Biochemist: The target is the bacterial toxin HicA: MPSVAKILAQMRANPSNIRYEDLAKVCEHNFGPPRTSGGSHAVFKTPWPGDPRVNIQNDHGKAKPYQVRQVLAAIEKKEAAQ

The starting antibody Fv, with each chain numbered sequentially, is: VH: QVQLQESGPGLVKPSETLSLTCTVSGFSVNDYAVHWVRQAPGKGLEWLGVITARGRTYYNTPFTSRLTISVDTSKNQFSLKLSSVTAADTAVYYCARVDKFSLAHWGQGTLVTVSS VL: EIVLTQSPDFQSVTPKEKVTITCRASQSVYTDLHWYQQKPDQSPKLLIKHATELQSGIPSRFSGSGSGTDFTLTINSLEAEDAATYYCQQQSSAHTTFGQGTKLEIK

Here is the predicted structure of the unmutated complex.
Amino acid sequence: MPSVAKILAQMRANPSNIRYEDLAKVCEHNFGPPRTSGGSHAVFKTPWPGDPRVNIQNDHGKAKPYQVRQVLAAIEKKEAAQ
Amino acid sequence: QVQLQESGPGLVKPSETLSLTCTVSGFSVNDYAVHWVRQAPGKGLEWLGVITARGRTYYNTPFTSRLTISVDTSKNQFSLKLSSVTAADTAVYYCARVDKFSLAHWGQGTLVTVSS
Amino acid sequence: EIVLTQSPDFQSVTPKEKVTITCRASQSVYTDLHWYQQKPDQSPKLLIKHATELQSGIPSRFSGSGSGTDFTLTINSLEAEDAATYYCQQQSSAHTTFGQGTKLEIK
Repeated sequence: MPSVAKILAQMRANPSNIRYEDLAKVCEHNFGPPRTSGGSHAVFKTPWPGDPRVNIQNDHGKAKPYQVRQVLAAIEKKEAAQ
Repeated sequence: QVQLQESGPGLVKPSETLSLTCTVSGFSVNDYAVHWVRQAPGKGLEWLGVITARGRTYYNTPFTSRLTISVDTSKNQFSLKLSSVTAADTAVYYCARVDKFSLAHWGQGTLVTVSS
Repeated sequence: EIVLTQSPDFQSVTPKEKVTITCRASQSVYTDLHWYQQKPDQSPKLLIKHATELQSGIPSRFSGSGSGTDFTLTINSLEAEDAATYYCQQQSSAHTTFGQGTKLEIK
């Protein structure tokens, strides 16, 4: 099972080839357990006030590339603002 | 008590590299993101970039080829280098620390003049 | 790039008047919009964070409102010491931008 740091490096290098399980692990590490989770979707709360939340979807075991980019942006926002 | 203080040369020649330090006290450079912002005389605030607690940098697009922001953990200092300067780079330069998603702590700023 | 456009650029104001300054973002910044005051020869000072939250130590005559793309800073009863330049700043990503500034002078 790859580390969060290794998954983040993979996400930055190629957002089109990320496993859903790996993206969910990164999200849980950064934002805590999902607020909602049902097999094909997971929603995570962010540390800043208000919306947006982080939402990820399982696409046949893979993450959607645009959601990988959104998760990266959310992590980067968190890091630049703490 | 959180404090930031910018320092560096007041005068830099065109085409040379502007080099500044931000010496901080009251916090560790490893624990907070620090931003660099500049202000040309009589002009508004212009964001230059940020270095995060983990050492990752993000630069404002016009500066990506010329700007380097770094940290020296042993000296509890941040550094800014801006290469190939022109008169347009004349400004007061600030370092500022984030506190809960906003720039709550600012240095007093240091003026850098680019002139022959 | 997210552009913040403030209005007005400059305003001459009378003490005790209500003053409003607007900041419009080129795309949604949600509530990640902050306001700063800068007096001549001083560093910027944080006034309002997250669009509406008054920073500790800031007088209650200052308030902020808005979300998304349209934001307002209000000074309900202007005091002479409020003559300054005001900036909005967005931090909806790792890349931040400032508005061009609004200068308030006393008549």

Structural biologist: All structures and binding changes here are computed predictions, not measurements.

Biochemist: The first round changes heavy Ala33 to Asn. The alanine rests against target Ala80 and shares a backbone hydrogen bond with target Gln82. What happens?

Structural biologist: The modelled interaction gets far weaker, so the starting design remains the current lead. No reliable bound arrangement emerges. Possibly the backbones approach too closely to admit a larger, polar side chain.

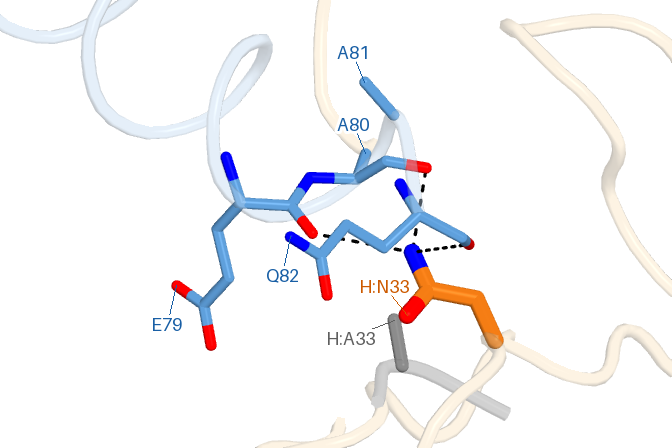
Heavy Ala33 to Asn near target Ala80 and Gln82, with the old side chain gray, the new one orange and target residues blue. Only one of the repeated predictions is pictured each time, with dashes for its possible hydrogen bonds; some don't hold up in repeat predictions, and the text doesn't count them.

Biochemist: What about heavy Tyr58 to Phe, whose ring lies against target Glu76?

Structural biologist: That is computed to be favorable and joins the current lead. The ring keeps its contact, while heavy Arg56 gains packing and a salt bridge with the same glutamate. Removing the hydroxyl may let the arginine approach.

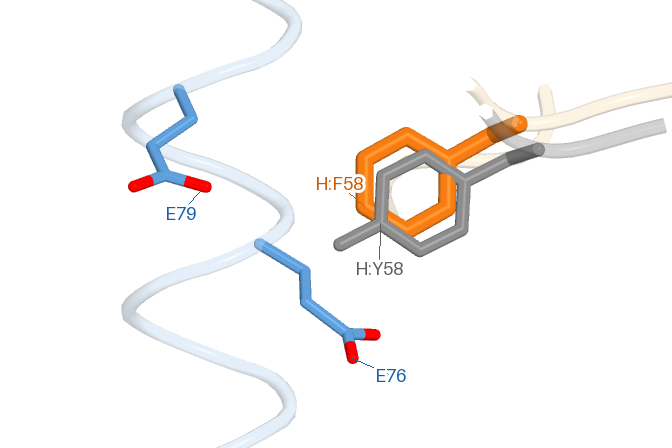
Heavy Tyr58 to Phe beside target Glu76 and Glu79.

Biochemist: Next come heavy Thr52 to Ser and heavy Phe101 to Val. The threonine touches target Glu79; the phenylalanine touches target Pro47, Trp48, Ala81 and Gln82.

Structural biologist: The pair is predicted to be severely damaging and is dropped. The complex cannot be placed with confidence. Both side chains shrink, so lost packing is plausible, but their effects cannot be separated.

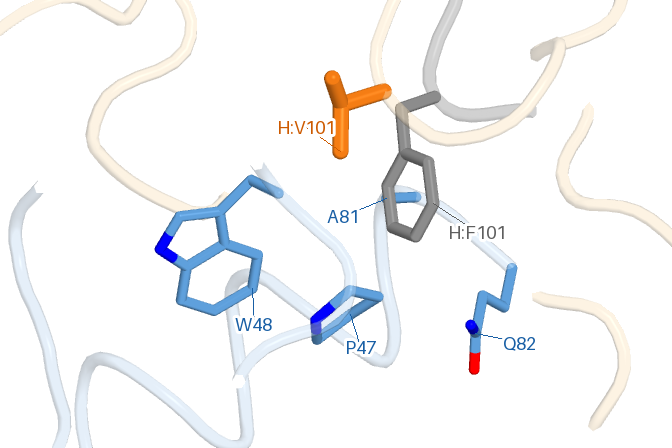
Heavy Phe101 to Val with target Pro47, Trp48, Ala81 and Gln82.

Biochemist: And heavy Val98 to Pro, in CDR-H3, where valine contacts target Ala81?

Structural biologist: The modelled interaction gets stronger, and the mutation is kept. Proline reaches both target Ala81 and Gln82, and heavy Tyr32 also meets that glutamine. The rigid ring may shape the loop around the target's C-terminal end.

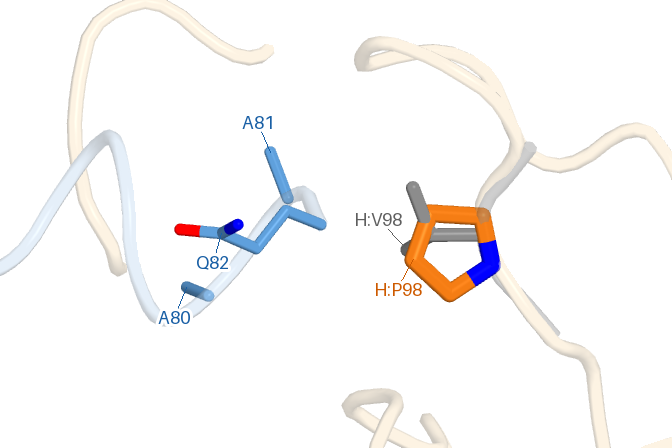
Heavy Val98 to Pro near target Ala80, Ala81 and Gln82.

Biochemist: How do heavy Thr52 to Val and light Gln91 to Trp fare together? The originals touch target Glu79 and Ala81, respectively.

Structural biologist: This is expected to be a weaker binder, so the current lead stands. Valine contacts target Glu79 and Ala80, and tryptophan retains target Ala81, but heavy Arg54 loses its salt bridge to that glutamate, which may contribute.

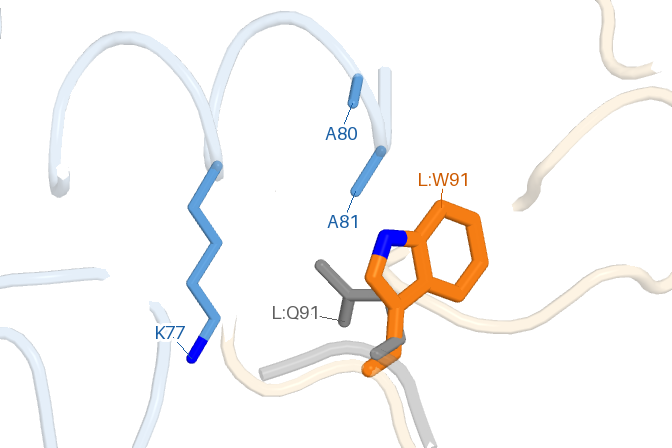
Light Gln91 to Trp near target Lys77, Ala80 and Ala81.

Biochemist: What does light Gln91 to Trp do alone, starting from that contact with target Ala81?

Structural biologist: It is computed to be unfavorable and is discarded. The ring touches target Ala80 as well as Ala81, yet this site may suit a slimmer, polar side chain better.

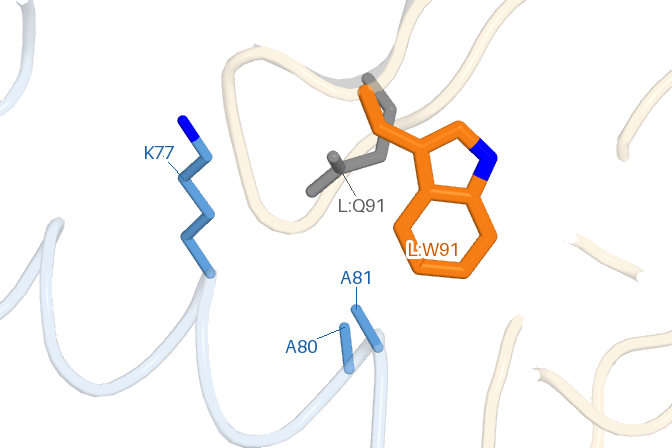
Light Gln91 to Trp beside target Ala80 and Ala81.

Biochemist: Then light Asp32 to Asn, where aspartate forms a salt bridge with target Lys77?

Structural biologist: The modelled interaction gets weaker, so aspartate stays. Asparagine hydrogen-bonds to the lysine, and light Tyr30 loses contact with target Pro52. A neutral amide probably cannot replace the charge attraction.

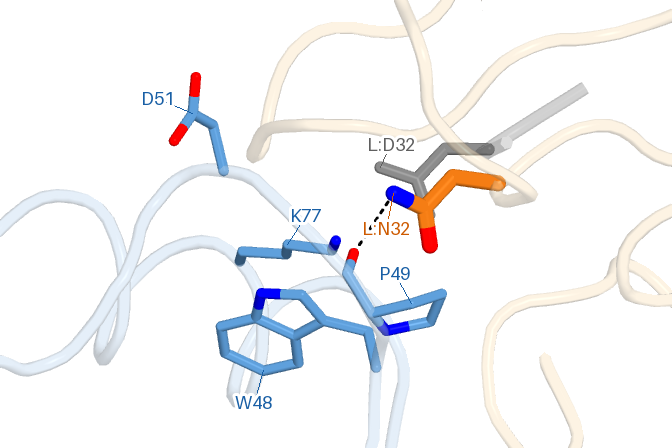
Light Asp32 to Asn with target Trp48, Pro49, Asp51 and Lys77.

Biochemist: What of heavy Arg56 to Ser? The arginine pairs with target Glu76 but also sits near positively charged target Arg12.

Structural biologist: It is predicted to be tolerated, with little change, and is not adopted. Serine makes no lasting contact, and heavy Arg54 now lies near target Arg12. The lost attraction and rearranged repulsion may roughly cancel.

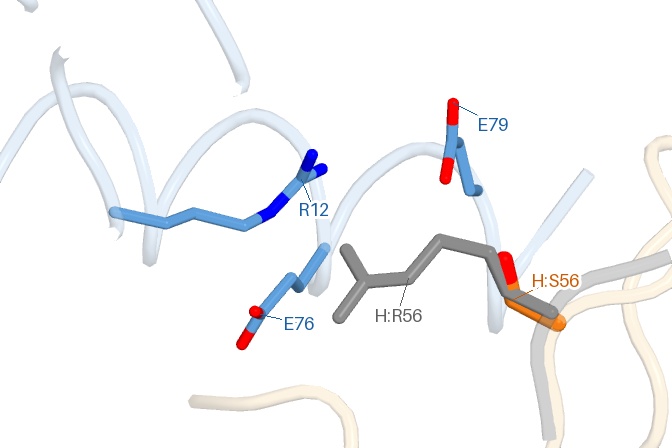
Heavy Arg56 to Ser near target Arg12, Glu76 and Glu79.

Biochemist: This round combines heavy Lys100 to Phe with light Gln91 to Trp. The lysine only grazes target Ala81, which the glutamine rests against.

Structural biologist: The combination is computed to be unfavorable and is set aside. The new phenylalanine reaches target Pro47, tryptophan stays on target Ala81, and heavy Phe101 gains target Lys77. Given its result alone, tryptophan may be the liability.

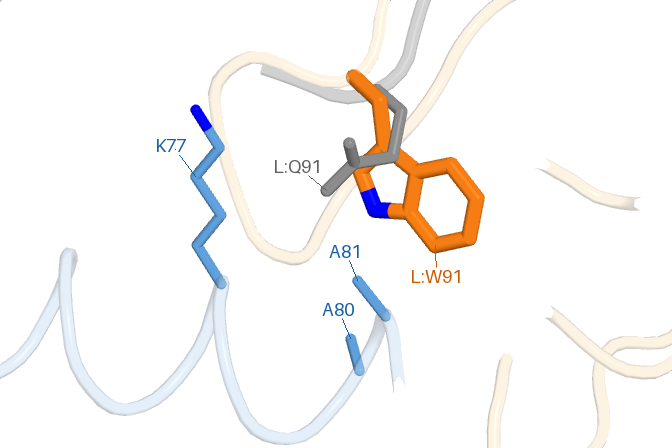
Light Gln91 to Trp with target Lys77, Ala80 and Ala81.

Biochemist: And heavy Phe101 to Val with light Gln91 to Trp? Both originals contact target Ala81, and the phenylalanine also covers target Pro47, Trp48 and Lys78.

Structural biologist: A weaker binder is expected, so neither is kept. Both new residues touch target Ala81, and valine preserves the backbone hydrogen bond there, but the ring's other contacts disappear. Valine seems too short, although tryptophan confounds the comparison.

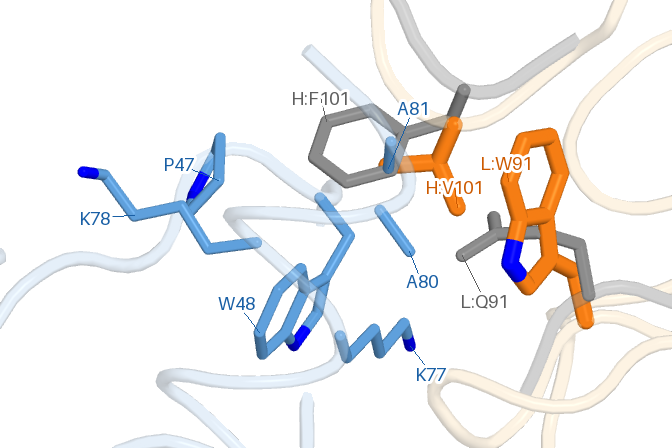
Heavy Phe101 to Val and light Gln91 to Trp near target Pro47, Trp48, Lys78 and Ala81.

Biochemist: What about light Ser93 to Asp, in CDR-L3, where serine just brushes target Lys77?

Structural biologist: It is predicted to be strongly damaging and is rejected. Aspartate also scarcely reaches the lysine, while heavy Arg56 gains a salt bridge with target Glu79. These contacts do not explain the drop.

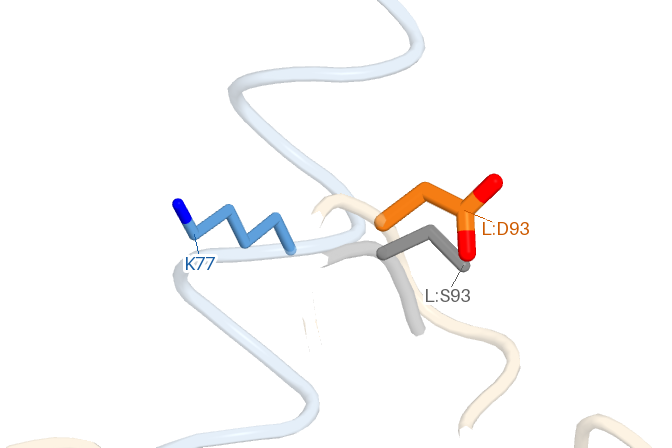
Light Ser93 to Asp beside target Lys77.

Biochemist: And next door, light Ser92 to Asp? That serine also skims target Lys77.

Structural biologist: The modelled interaction is about unchanged, and the current lead stays. Aspartate finds no stable partner. Heavy Arg56 replaces heavy Arg54 in pairing with target Glu79, light Gln91 hydrogen-bonds to target Lys77's backbone, and light Ser93 meets target Ala73. These shifts apparently balance out.

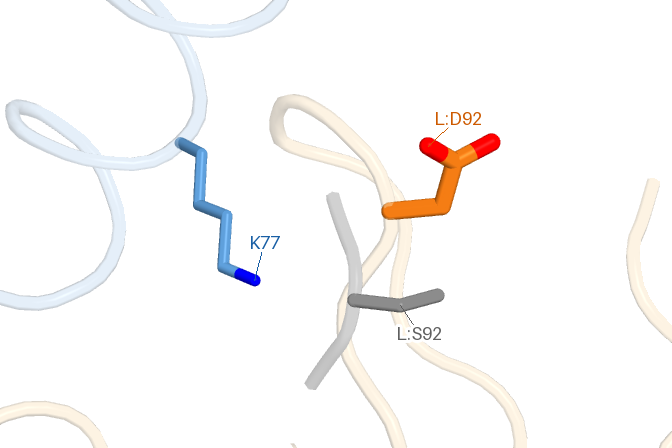
Light Ser92 to Asp beside target Lys77.

Biochemist: How about light Ser92 to Phe, at the same glancing contact?

Structural biologist: That is computed to be unfavorable and is not retained. The ring hardly engages target Lys77 either. The contacts give no clear cause, though a hydrophobic group without a partner may be costly.

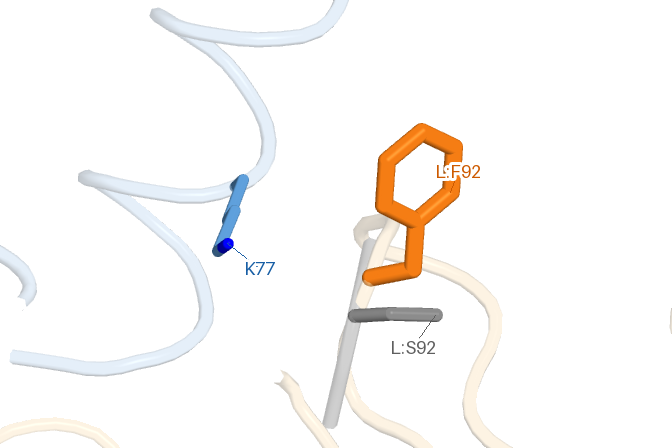
Light Ser92 to Phe near target Lys77.

Biochemist: Now take light Gln91 to Leu with light Ser93 to Tyr. Glutamine sits against target Ala81, and serine at the edge of target Lys77.

Structural biologist: This is expected to be a much weaker binder, and both are dropped. Leucine touches target Ala80 and Ala81, and tyrosine reaches target Pro52. The heavy chain gains contacts, but light Tyr30 loses target Pro52 and light His50 loses target Pro49. The new side chains may unsettle how the light chain sits.

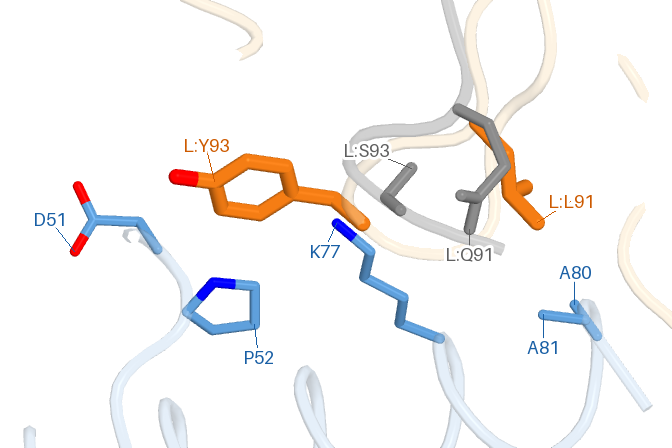
Light Gln91 to Leu and Ser93 to Tyr with target Pro52, Lys77, Ala80 and Ala81.

Biochemist: What follows from light Ala94 to Leu, where alanine lies against target Glu76?

Structural biologist: The modelled interaction gets far weaker, so alanine remains. Leucine keeps that contact and CDR-H3 gains others, but light Tyr30 shifts from target Pro52 to Pro49, which light His50 releases. Perhaps the extra bulk forces a poorer fit.

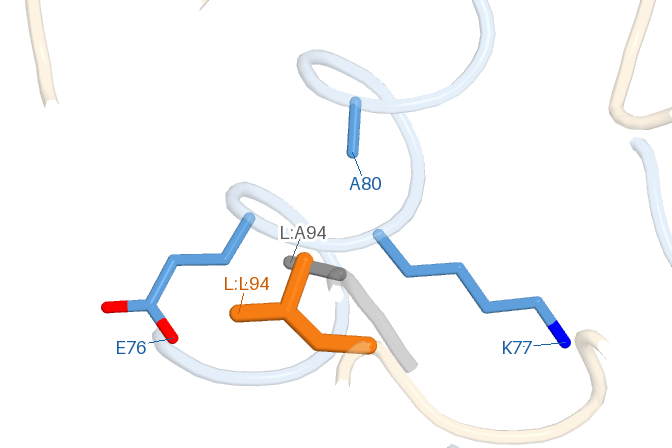
Light Ala94 to Leu near target Glu76, Lys77 and Ala80.

Biochemist: And heavy Lys100 to Phe with light Thr96 to Ile? Lysine brushes target Ala81, while threonine has no persistent target contact.

Structural biologist: The pair is predicted to be advantageous, and both enter the current lead. Heavy Phe100 takes over target Pro47 from heavy Phe101 and makes a backbone hydrogen bond with target Ala81. Heavy Phe101 gains target Lys77, while light-chain contacts with target Pro49 and Pro52 are lost. Isoleucine stays off the target. Aromatic packing against proline may help, but neither mutation is tested alone.

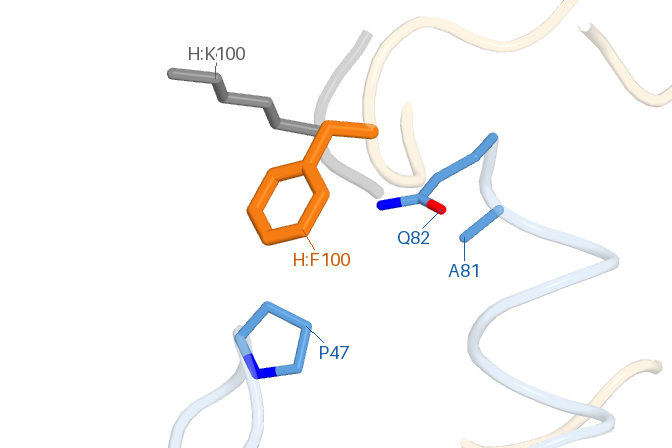
Heavy Lys100 to Phe with target Pro47, Ala81 and Gln82.

Biochemist: On that background, what does light Gln91 to Trp do? Glutamine now touches target Ala80 and Ala81 and hydrogen-bonds to target Lys77's backbone.

Structural biologist: It is computed to be unfavorable, so glutamine stays. Tryptophan has a backbone hydrogen bond to target Lys77 but gives up target Ala80, and heavy Phe100 loses its bond to target Ala81. The bulky ring probably disturbs its neighbors.

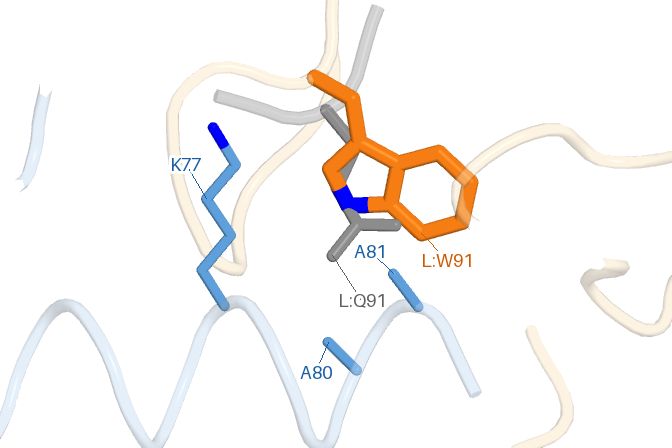
Light Gln91 to Trp beside target Lys77, Ala80 and Ala81.

Biochemist: Which design comes out best overall?

Structural biologist: The one carrying heavy Tyr58 to Phe, Val98 to Pro and Lys100 to Phe, plus light Thr96 to Ile. Its interface is confidently predicted, and it is expected to be a much stronger binder than the start: VH: QVQLQESGPGLVKPSETLSLTCTVSGFSVNDYAVHWVRQAPGKGLEWLGVITARGRTFYNTPFTSRLTISVDTSKNQFSLKLSSVTAADTAVYYCARPDFFSLAHWGQGTLVTVSS VL: EIVLTQSPDFQSVTPKEKVTITCRASQSVYTDLHWYQQKPDQSPKLLIKHATELQSGIPSRFSGSGSGTDFTLTINSLEAEDAATYYCQQQSSAHITFGQGTKLEIK

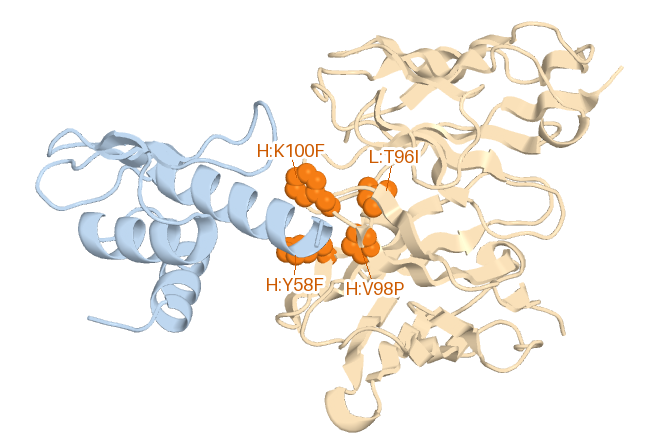
The final complex, with the target pale blue, the binder pale orange and side chains differing from the start as orange spheres.

Biochemist: So what does HicA want from a binder?

Structural biologist: The predictions favor a close fit around its C-terminal Ala80, Ala81 and Gln82, using small heavy Ala33, rigid heavy Pro98, polar light Gln91 and hydrogen bonds to the target backbone, including one from heavy His35. They favor phenylalanine at heavy 58 against target Glu76, and apparently at heavy 100 and 101 over target Pro47 and Trp48, though those positions change only in combinations. An acidic light 32 is preferred, although its salt bridge to target Lys77 is absent from the final model, whereas heavy Arg56 seems dispensable.

The predictions argue against asparagine at heavy 33, tryptophan at light 91, bulk at light 92 or 94, and aspartate at light 93. Along that light-chain loop, they favor keeping glutamine followed by small side chains.